The target is a leucine rich repeat variant from Gordonia.

Target sequence: MITSLSEYESLLNSDDLEDRHRVARDSAPAEVWLRIISEVPEYRAFVVQNKTLPLDVLRILAQDVDRDVRFTVAMRRAAAKDETIARLLASDSDAGVRAALAKNPKLDQTVLQQLARDEDEWVRECAQDSLARRAQSSS

Starting nanobody, numbered sequentially along the chain: QVQLQESGGGLVQPGGSLRLSCAASGDVSRIYLMGWYRQSPGKQRELVATILSDGDTDHVYSVKGRFTISRENAKNAWYLQMNSLKPEDTGVYYCHALLGKGTHSWGQGTQVTVSS

Folding the sequences together gives this model.
């Protein structure tokens, strides 16, 4: 478990491969993650790759200025299942983020149907394809 | 401080395969994550797949089961094996590295065209 911003930074910048493995897979208390992403916004690109993040952290990252951070959140199954995060990403200004969300298999049907009516043709196509795949699986 | 060079793109028929390669040079020991992105005509760049330093991989759902990201540590090389290619996979594919302190490095891109 990672217990501080100082520890996170030491692991991230280490030459030891095992330390980088810890960055990728270790959990941390939510308050530690929140401190990292607020004090050093540049670390959000690394933090978002960790699949142990609590929903409170994912919710903040879903609003990040960096579209690639938001895109990565849209790919997380836990994020798509959360109503608040899903609604944020479904209204994202970036069509790529909305398209990634539309492809997420855990996205709520109601939000997916909203994306099937999206202003962007690519987003509509992704959402319609996802709806079609779900119809096949349920039959 | 890391230089990336892609290769392996080209023209292929639907259902075909390509293997993209990314060679990294410079301060490669600092790489935390490698990724492949693509930009299709008229669309924004999207993430395709990532591989973390511990070997953990992630793929966007539209390519899962068809594309596989991998690495060869001895050569400082990363690969994207693309099988069952479709016309919608057409685009410029970019290799990307994320290094410590939030530094990003990008390759120049390699064209993949899936067309009959």
């Amino acid at each position: 478990m990672i217990t501080s911003l100082s520890e996170y930074e030491s692991l991230l910048n280490s030459d030891d491969l095992e330390d980088r493995h810890r960055v990728a897979r270790d959990s941390a208390p939510a308050e530690v993650w929140l401190r990292i992403i607020s004090e050093v916004p540049e670390y959000r690109a690394f933090v978002v790759q960790n699949k142990t993040l609590p929903l409170d952290v994912l919710r903040i990252l879903a609003q990040d200025v960096d579209r690639d951070v938001r895109f990565t959140v849209a790919m997380r199954r836990a994020a798509a299942k959360d109503e608040t995060i899903a609604r944020l990403l479904a209204s994202d200004s970036d069509a790529g983020v909305r398209a990634a969300l539309a492809k997420n298999p855990k996205l709520d049907q109601t939000v997916l149907q909203q994306l099937a009516r999206d202003e962007d043709e690519w987003v509509r196509e992704c959402a319609q394809d996802s709806l079609a795949r779900r119809a096949q699986s349920s039959s | 401080q890391v230089q990336l060079q892609e290769s392996g793109g080209g023209l292929v028929q639907p259902g075909g395969s390509l293997r993209l390669s990314c060679a990294a040079s410079g301060d490669v020991s600092r790489i935390y994550l490698m990724g492949w992105y693509r930009q299709s005509p008229g669309k924004q760049r999207e993430l395709v797949a990532t591989i973390l330093s511990d070997g953990d991989t992630d793929h966007v759902y539209s390519v899962k089961g068809r594309f596989t990201i991998s690495r060869e540590n001895a050569k400082n090389a990363w690969y994207l094996q693309m099988n069952s290619l479709k016309p919608e996979d057409t685009g410029v594919y970019y290799c990307h590295a994320l290094l410590g302190k939030g530094t990003h490095s990008w390759g120049q891109g390699t064209q993949v065209t899936v067309s009959s």

All the structures and binding effects described here come from prediction rather than measurement.

## Variant 1: G100T

We begin in the binder's CDR3 with G100T, which ranks better than the starting design. The glycine only grazes target N13 and F46, whereas the threonine rests against target L12, on a helix. Binder V60 also picks up a contact with target M75. A small side chain probably fills space that glycine leaves empty. This variant becomes our reference, the best design so far, on which we make the next mutation.

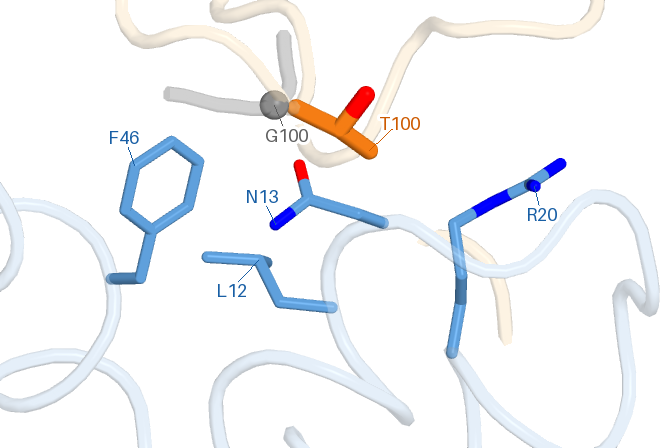
G100T, with the old residue in gray, the new one in orange, and target L12, N13, R20 and F46 in blue. The close-ups each come from a single predicted structure, whose polar contacts are dashed; some don't hold up in repeat predictions, and the text doesn't count them.

## Variant 2: S29D

In CDR1, S29D is predicted to be neutral. Serine and aspartate both make a backbone hydrogen bond to target R20, and the added negative charge forms no salt bridge with that arginine. A bond through the backbone plausibly depends little on the side chain. We keep the reference.

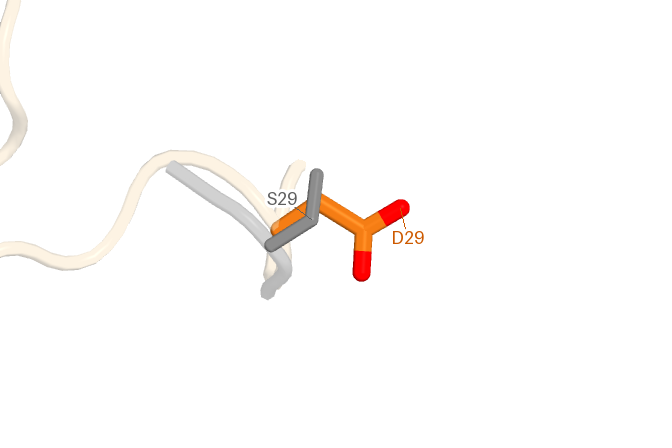
S29D in the binder, with no target residue near enough to be drawn.

## Variant 3: L33F and T100V

Pairing L33F in CDR1 with T100V in CDR3 gives a variant that ranks worse. In the reference, L33 lies against target Q49 and T100 against target L12. The variant cannot be placed reliably on the target, so we have no new contacts to compare. The larger ring might crowd Q49, or the threonine hydroxyl might matter, but we cannot separate these possibilities. Neither mutation is kept.

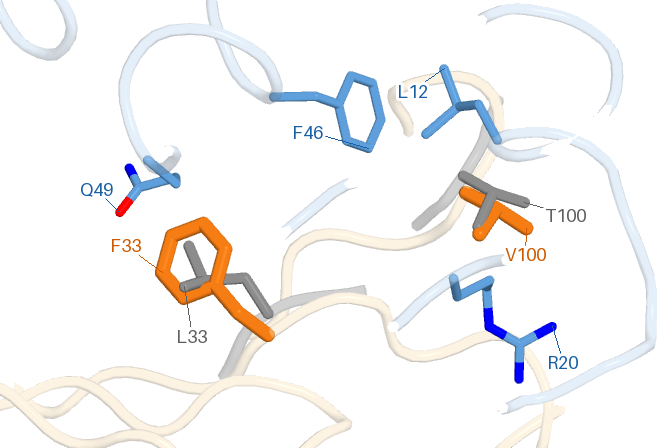
L33F and T100V, shown with target L12, R20, F46 and Q49.

## Variant 4: S53P and L99F

With S53P in CDR2 and L99F in CDR3, the design ranks far better. Proline preserves the serine's backbone hydrogen bond to target H21 and adds packing against target R20 and H21. Position 99 only brushes target F46, whether it is leucine or phenylalanine. Elsewhere, binder D54 loses its contact with target R25, and binder V60 its contact with target M75.

The proline ring may fit this helical surface while stiffening CDR2. The contacts point toward position 53, but the mutations arrive together, so we cannot credit either alone. Both enter the reference.

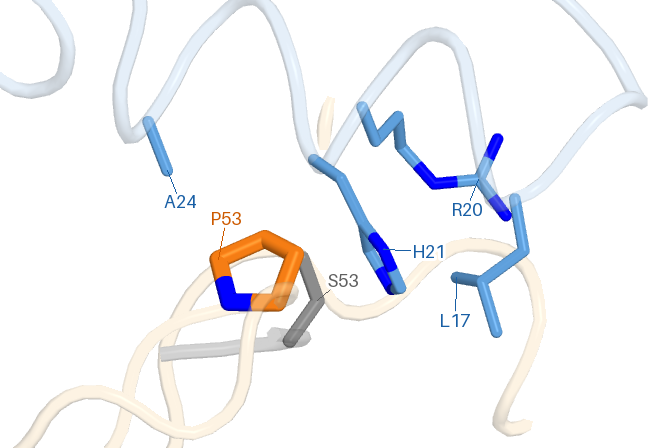
S53P beside target L17, R20, H21 and A24.

## Variant 5: P53Y and D56S

The CDR2 mutations P53Y and D56S are together predicted to be strongly deleterious. Tyrosine still lies against target R20 and H21, but the backbone hydrogen bond to H21 gives way to a bond with the backbone of R20. At position 56, the salt bridge to target K51 disappears, and serine finds no lasting partner. Binder Y32 gains a contact with target Q49. Losing the proline, the charge pair or both could explain the drop, and the reference stands.

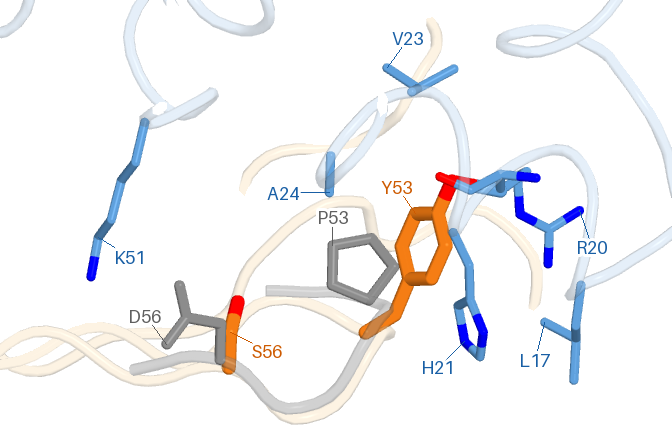
P53Y and D56S with target L17, R20, H21, V23, A24 and K51.

## Variant 6: S29R

Back in CDR1, S29R ranks about level with the reference. Arginine makes the same backbone hydrogen bond to target R20 as serine does. We have now seen both charges here with little effect, which suggests that this side chain contributes little to the interface. Serine stays.

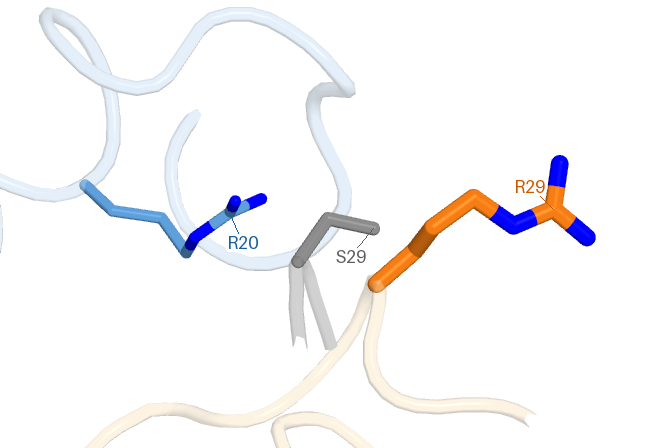
S29R next to target R20.

## Variant 7: S29N

At the same position, S29N is predicted to be neutral. This time the backbone hydrogen bond to target R20 is gone, and asparagine holds no consistent contact with the target. So even that bond appears dispensable. The reference is unchanged.

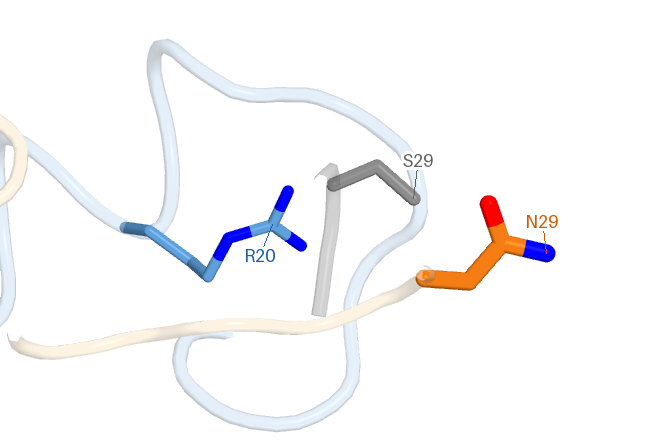
S29N, with target R20 drawn alongside.

## Variant 8: T100F

The CDR3 mutation T100F ranks far worse. Phenylalanine keeps the threonine's contact with target L12 and also reaches target R20, but its neighbors rearrange. Binder Y32 loses L12 and gains target Q49, and binder P53 loses R20. Binder R30 gains a hydrogen bond to the L12 backbone and a contact with target N13.

The likely reading is that the big ring competes for surface that other binder residues already use. A residue can touch more of the target while the whole design suffers. We retain T100.

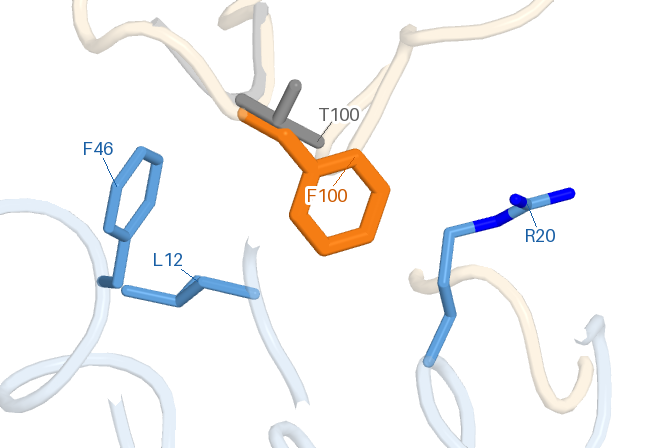
T100F among target L12, R20 and F46.

## Variant 9: L33S

L33S, in CDR1, is predicted to be beneficial. Leucine simply leans on target Q49, while serine forms a hydrogen bond with it. Target R20 also gains a backbone hydrogen bond from binder I31 and packing from binder T100. The glutamine's polar amide plausibly suits a small hydroxyl better than a hydrocarbon, a view consistent with the earlier variant containing L33F. We carry S33 forward in the new reference.

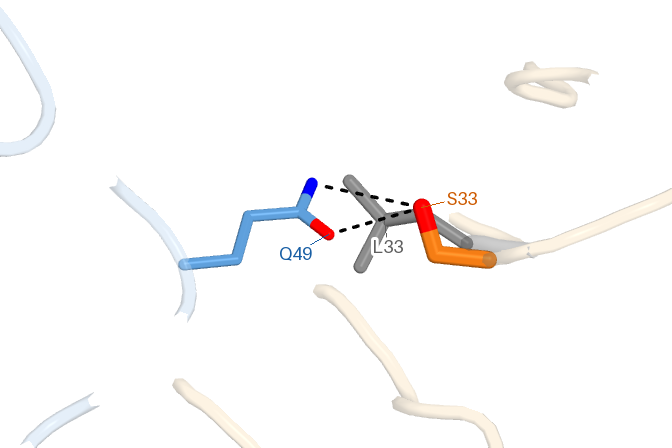
L33S facing target Q49.

## Variant 10: P53L and D58W

Combining P53L and D58W in CDR2 makes the design rank far worse. Leucine keeps the proline's contacts with target R20 and H21, including the backbone hydrogen bond, but loses target A24. Tryptophan spreads over target Q49, K51, M75 and R76, at the price of the aspartate's salt bridges to K51 and R76.

Binder Y32 gains contacts with target A24, F46 and Q49, while binder I31 and T100 let go of R20. Extra packing may be a poor substitute for charge pairing on these basic loops, although the proline's removal could also be responsible. We discard both mutations.

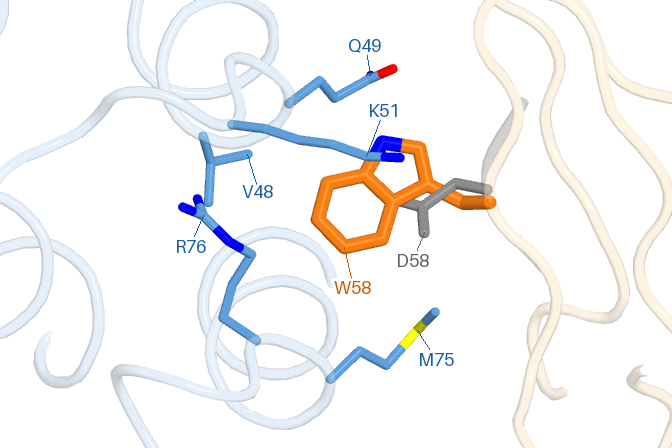
D58W with target V48, Q49, K51, M75 and R76.

## Variant 11: P53S and F99L

P53S and F99L restore the starting residues in CDR2 and CDR3 at these positions, and the predicted effect is strongly deleterious. Serine retains the backbone hydrogen bond to target H21 but loses the proline's packing against R20, H21 and A24. Position 99 remains at the fringe of target F46.

Binder D54 gains interactions with target H21 and R25, including a salt bridge to the latter. Binder R30 loses its bonds to target N13 and D15, though it also moves away from the like charge of R20. This supports the value of P53 and F99 as a pair, and both stay.

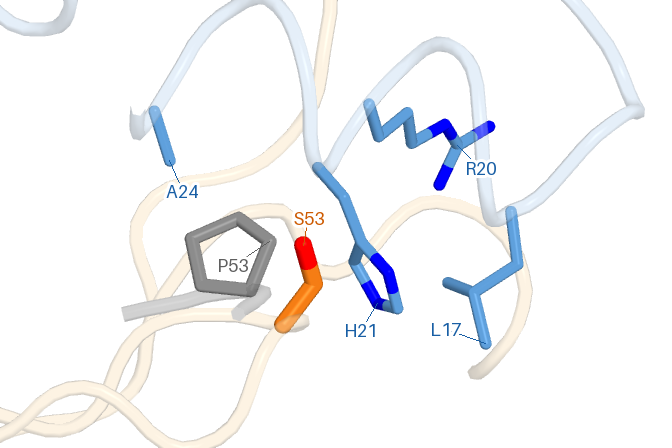
P53S near target L17, R20, H21 and A24.

## Variant 12: K101R

K101R in CDR3 leaves the ranking essentially unchanged. Lysine and arginine each make only glancing contact with target F46. The charge is conserved and no new interaction appears, which probably explains the neutral prediction. The reference keeps K101.

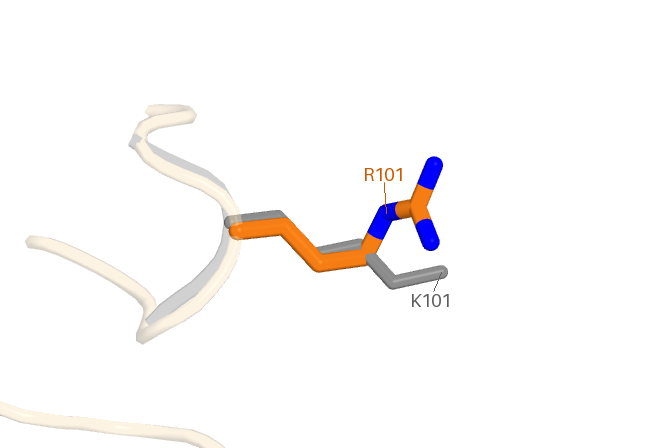
K101R, with no target residue within drawing range.

## Variant 13: P53N and T57Y

A variant carrying P53N and T57Y, both in CDR2, ranks far worse. In the reference, P53 sits against target R20, H21 and A24, and T57 makes a backbone hydrogen bond to target K51. The prediction yields no trustworthy arrangement for the mutated complex, so contacts cannot tell us which change does the damage. Neither goes forward.

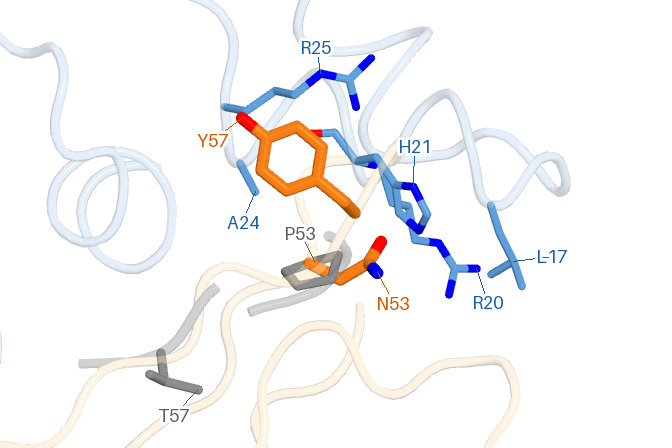
P53N and T57Y overlaid on the reference's pose, with target L17, R20, H21, A24 and R25.

## Variant 14: D58G

On its own, D58G in CDR2 is predicted to be deleterious. Aspartate lies against target K51 and forms salt bridges with both K51 and R76, whereas glycine scarcely reaches K51. Here position 58 is isolated, and the simplest inference is that its charge pairing matters, though glycine may also loosen the backbone. The same bridges vanish in the variant containing D58W. We keep the aspartate.

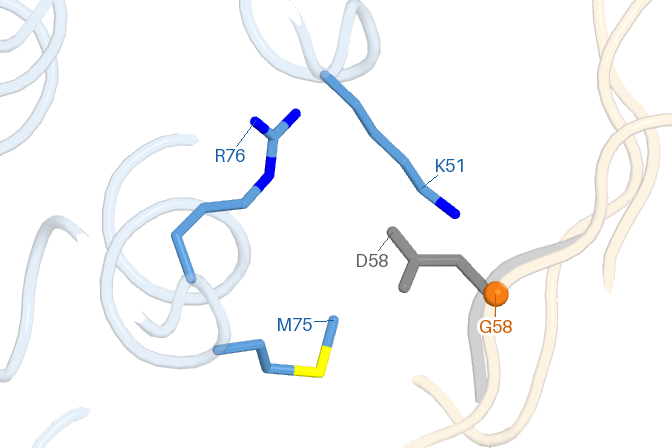
D58G beside target K51, M75 and R76.

## Variant 15: P53K and F99A

Next come P53K in CDR2 and F99A in CDR3, which together rank far worse. Lysine gives up the proline's packing and backbone hydrogen bond, and puts a positive charge near target R20. Alanine, like phenylalanine, hardly meets target F46.

Binder D54 and D56 gain contacts around target H21 and R25, but binder R30, L52 and Y61 lose theirs with target D15, Q49 and K103, respectively. Repulsion and lost packing at position 53 are plausible causes, with F99A's share unknown. The reference holds.

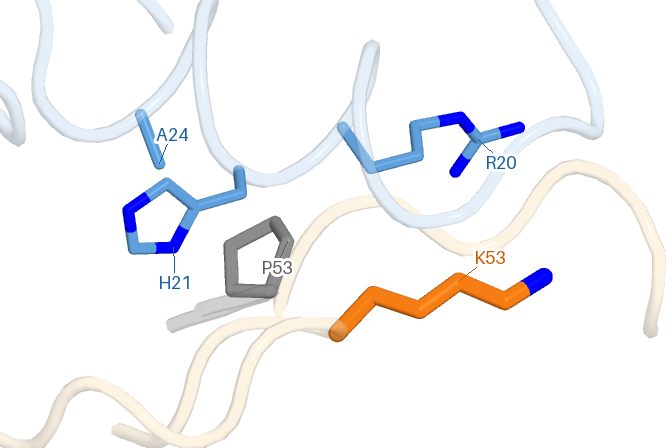
P53K with target R20, H21 and A24.

## Variant 16: R30K and I31V

The prediction for R30K with I31V, both in CDR1, is neutral. Lysine keeps the salt bridge to target D15 and remains near the like charge of target R20, but loses the arginine's packing and hydrogen bond with target N13. Valine drops the isoleucine's backbone hydrogen bond to R20. These lost contacts seem to matter little, at least while the D15 bridge survives. We stay with R30 and I31.

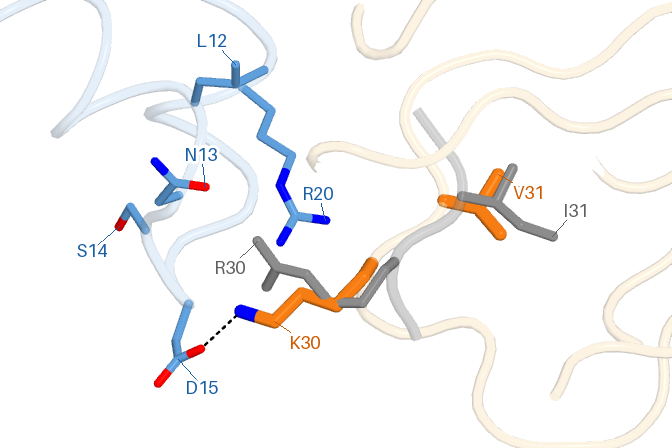
R30K and I31V alongside target L12, N13, S14, D15 and R20.

## Variant 17: D54L and F99L

With D54L in CDR2 and F99L in CDR3, the variant ranks worse. Aspartate contacts target H21, and leucine extends that contact to target L17 and E18. Position 99 still only skims target F46. Binder Y32 gains target R20 and binder L52 gains target A24, but binder P53 loses its hydrogen bond to H21, and binder R30 its bonds to target N13 and D15.

Added packing apparently fails to repay those polar losses. The D15 bridge also disappears in the other variants that replace F99, so that residue may help indirectly, though no variant isolates it. Neither mutation is adopted.

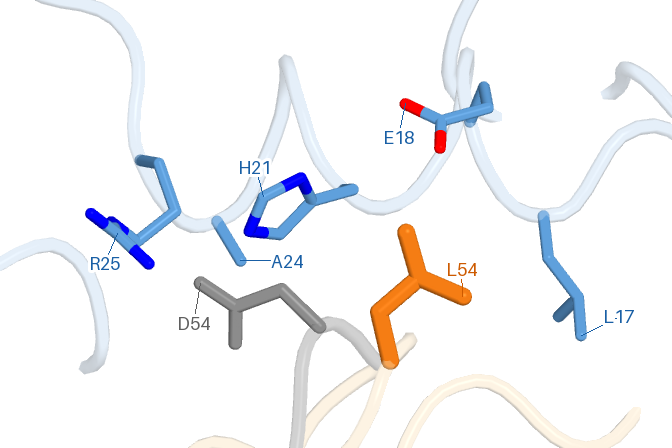
D54L with target L17, E18, H21, A24 and R25.

## What this target wants from a binder

The best design overall is variant 9, which carries L33S, S53P, L99F and G100T and ranks far better than the start, with a confidently predicted interface.

Final sequence: QVQLQESGGGLVQPGGSLRLSCAASGDVSRIYSMGWYRQSPGKQRELVATILPDGDTDHVYSVKGRFTISRENAKNAWYLQMNSLKPEDTGVYYCHALFTKGTHSWGQGTQVTVSS

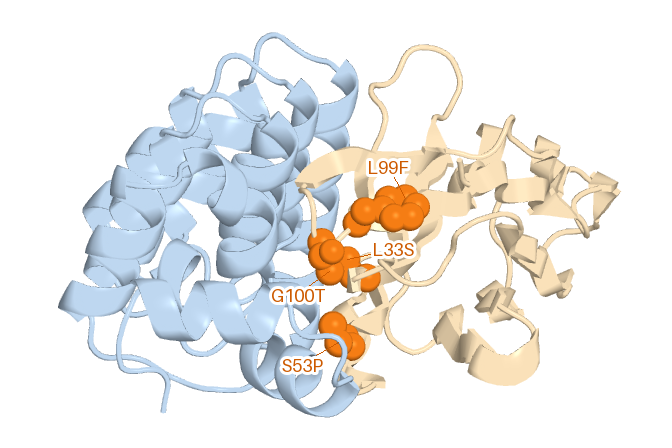
The whole final complex, with the target in pale blue, the binder in pale orange, and side chains that differ from the start as orange spheres.

Along the target's helices, the predictions favor compact binder side chains: threonine at 100 against target L12 and R20, serine at 33 bonding to target Q49, and proline at 53 against target R20, H21 and A24. Every variant replacing that proline ranks far worse, although each carries a second mutation. The predictions also favor keeping F99 with it, despite its minimal direct contact.

At the target's basic loops, the predictions favor acidic partners: most clearly binder D58 for target K51 and R76, and possibly binder D56 for K51. Opposite target D15, either arginine or lysine serves at binder position 30.

The modelled interface also rests on residues that no variant changes. Binder Y32 and L98 cover hydrophobic surface around target F46. In the framework, L47, V60 and Y61 cover the patch formed by target F71 and M75, while E46 and R45 pair with target K103 and D68, respectively.

Binder positions 29, 31 and 101 tolerate the mutations tried but offer no predicted gain. The predictions argue against a bulky ring at 100 and against removing the acid at 58, and more tentatively against a large hydrophobic residue at 33 or a positive charge at 53. Overall, they favor close fit and matched polarity over simply touching more of the target.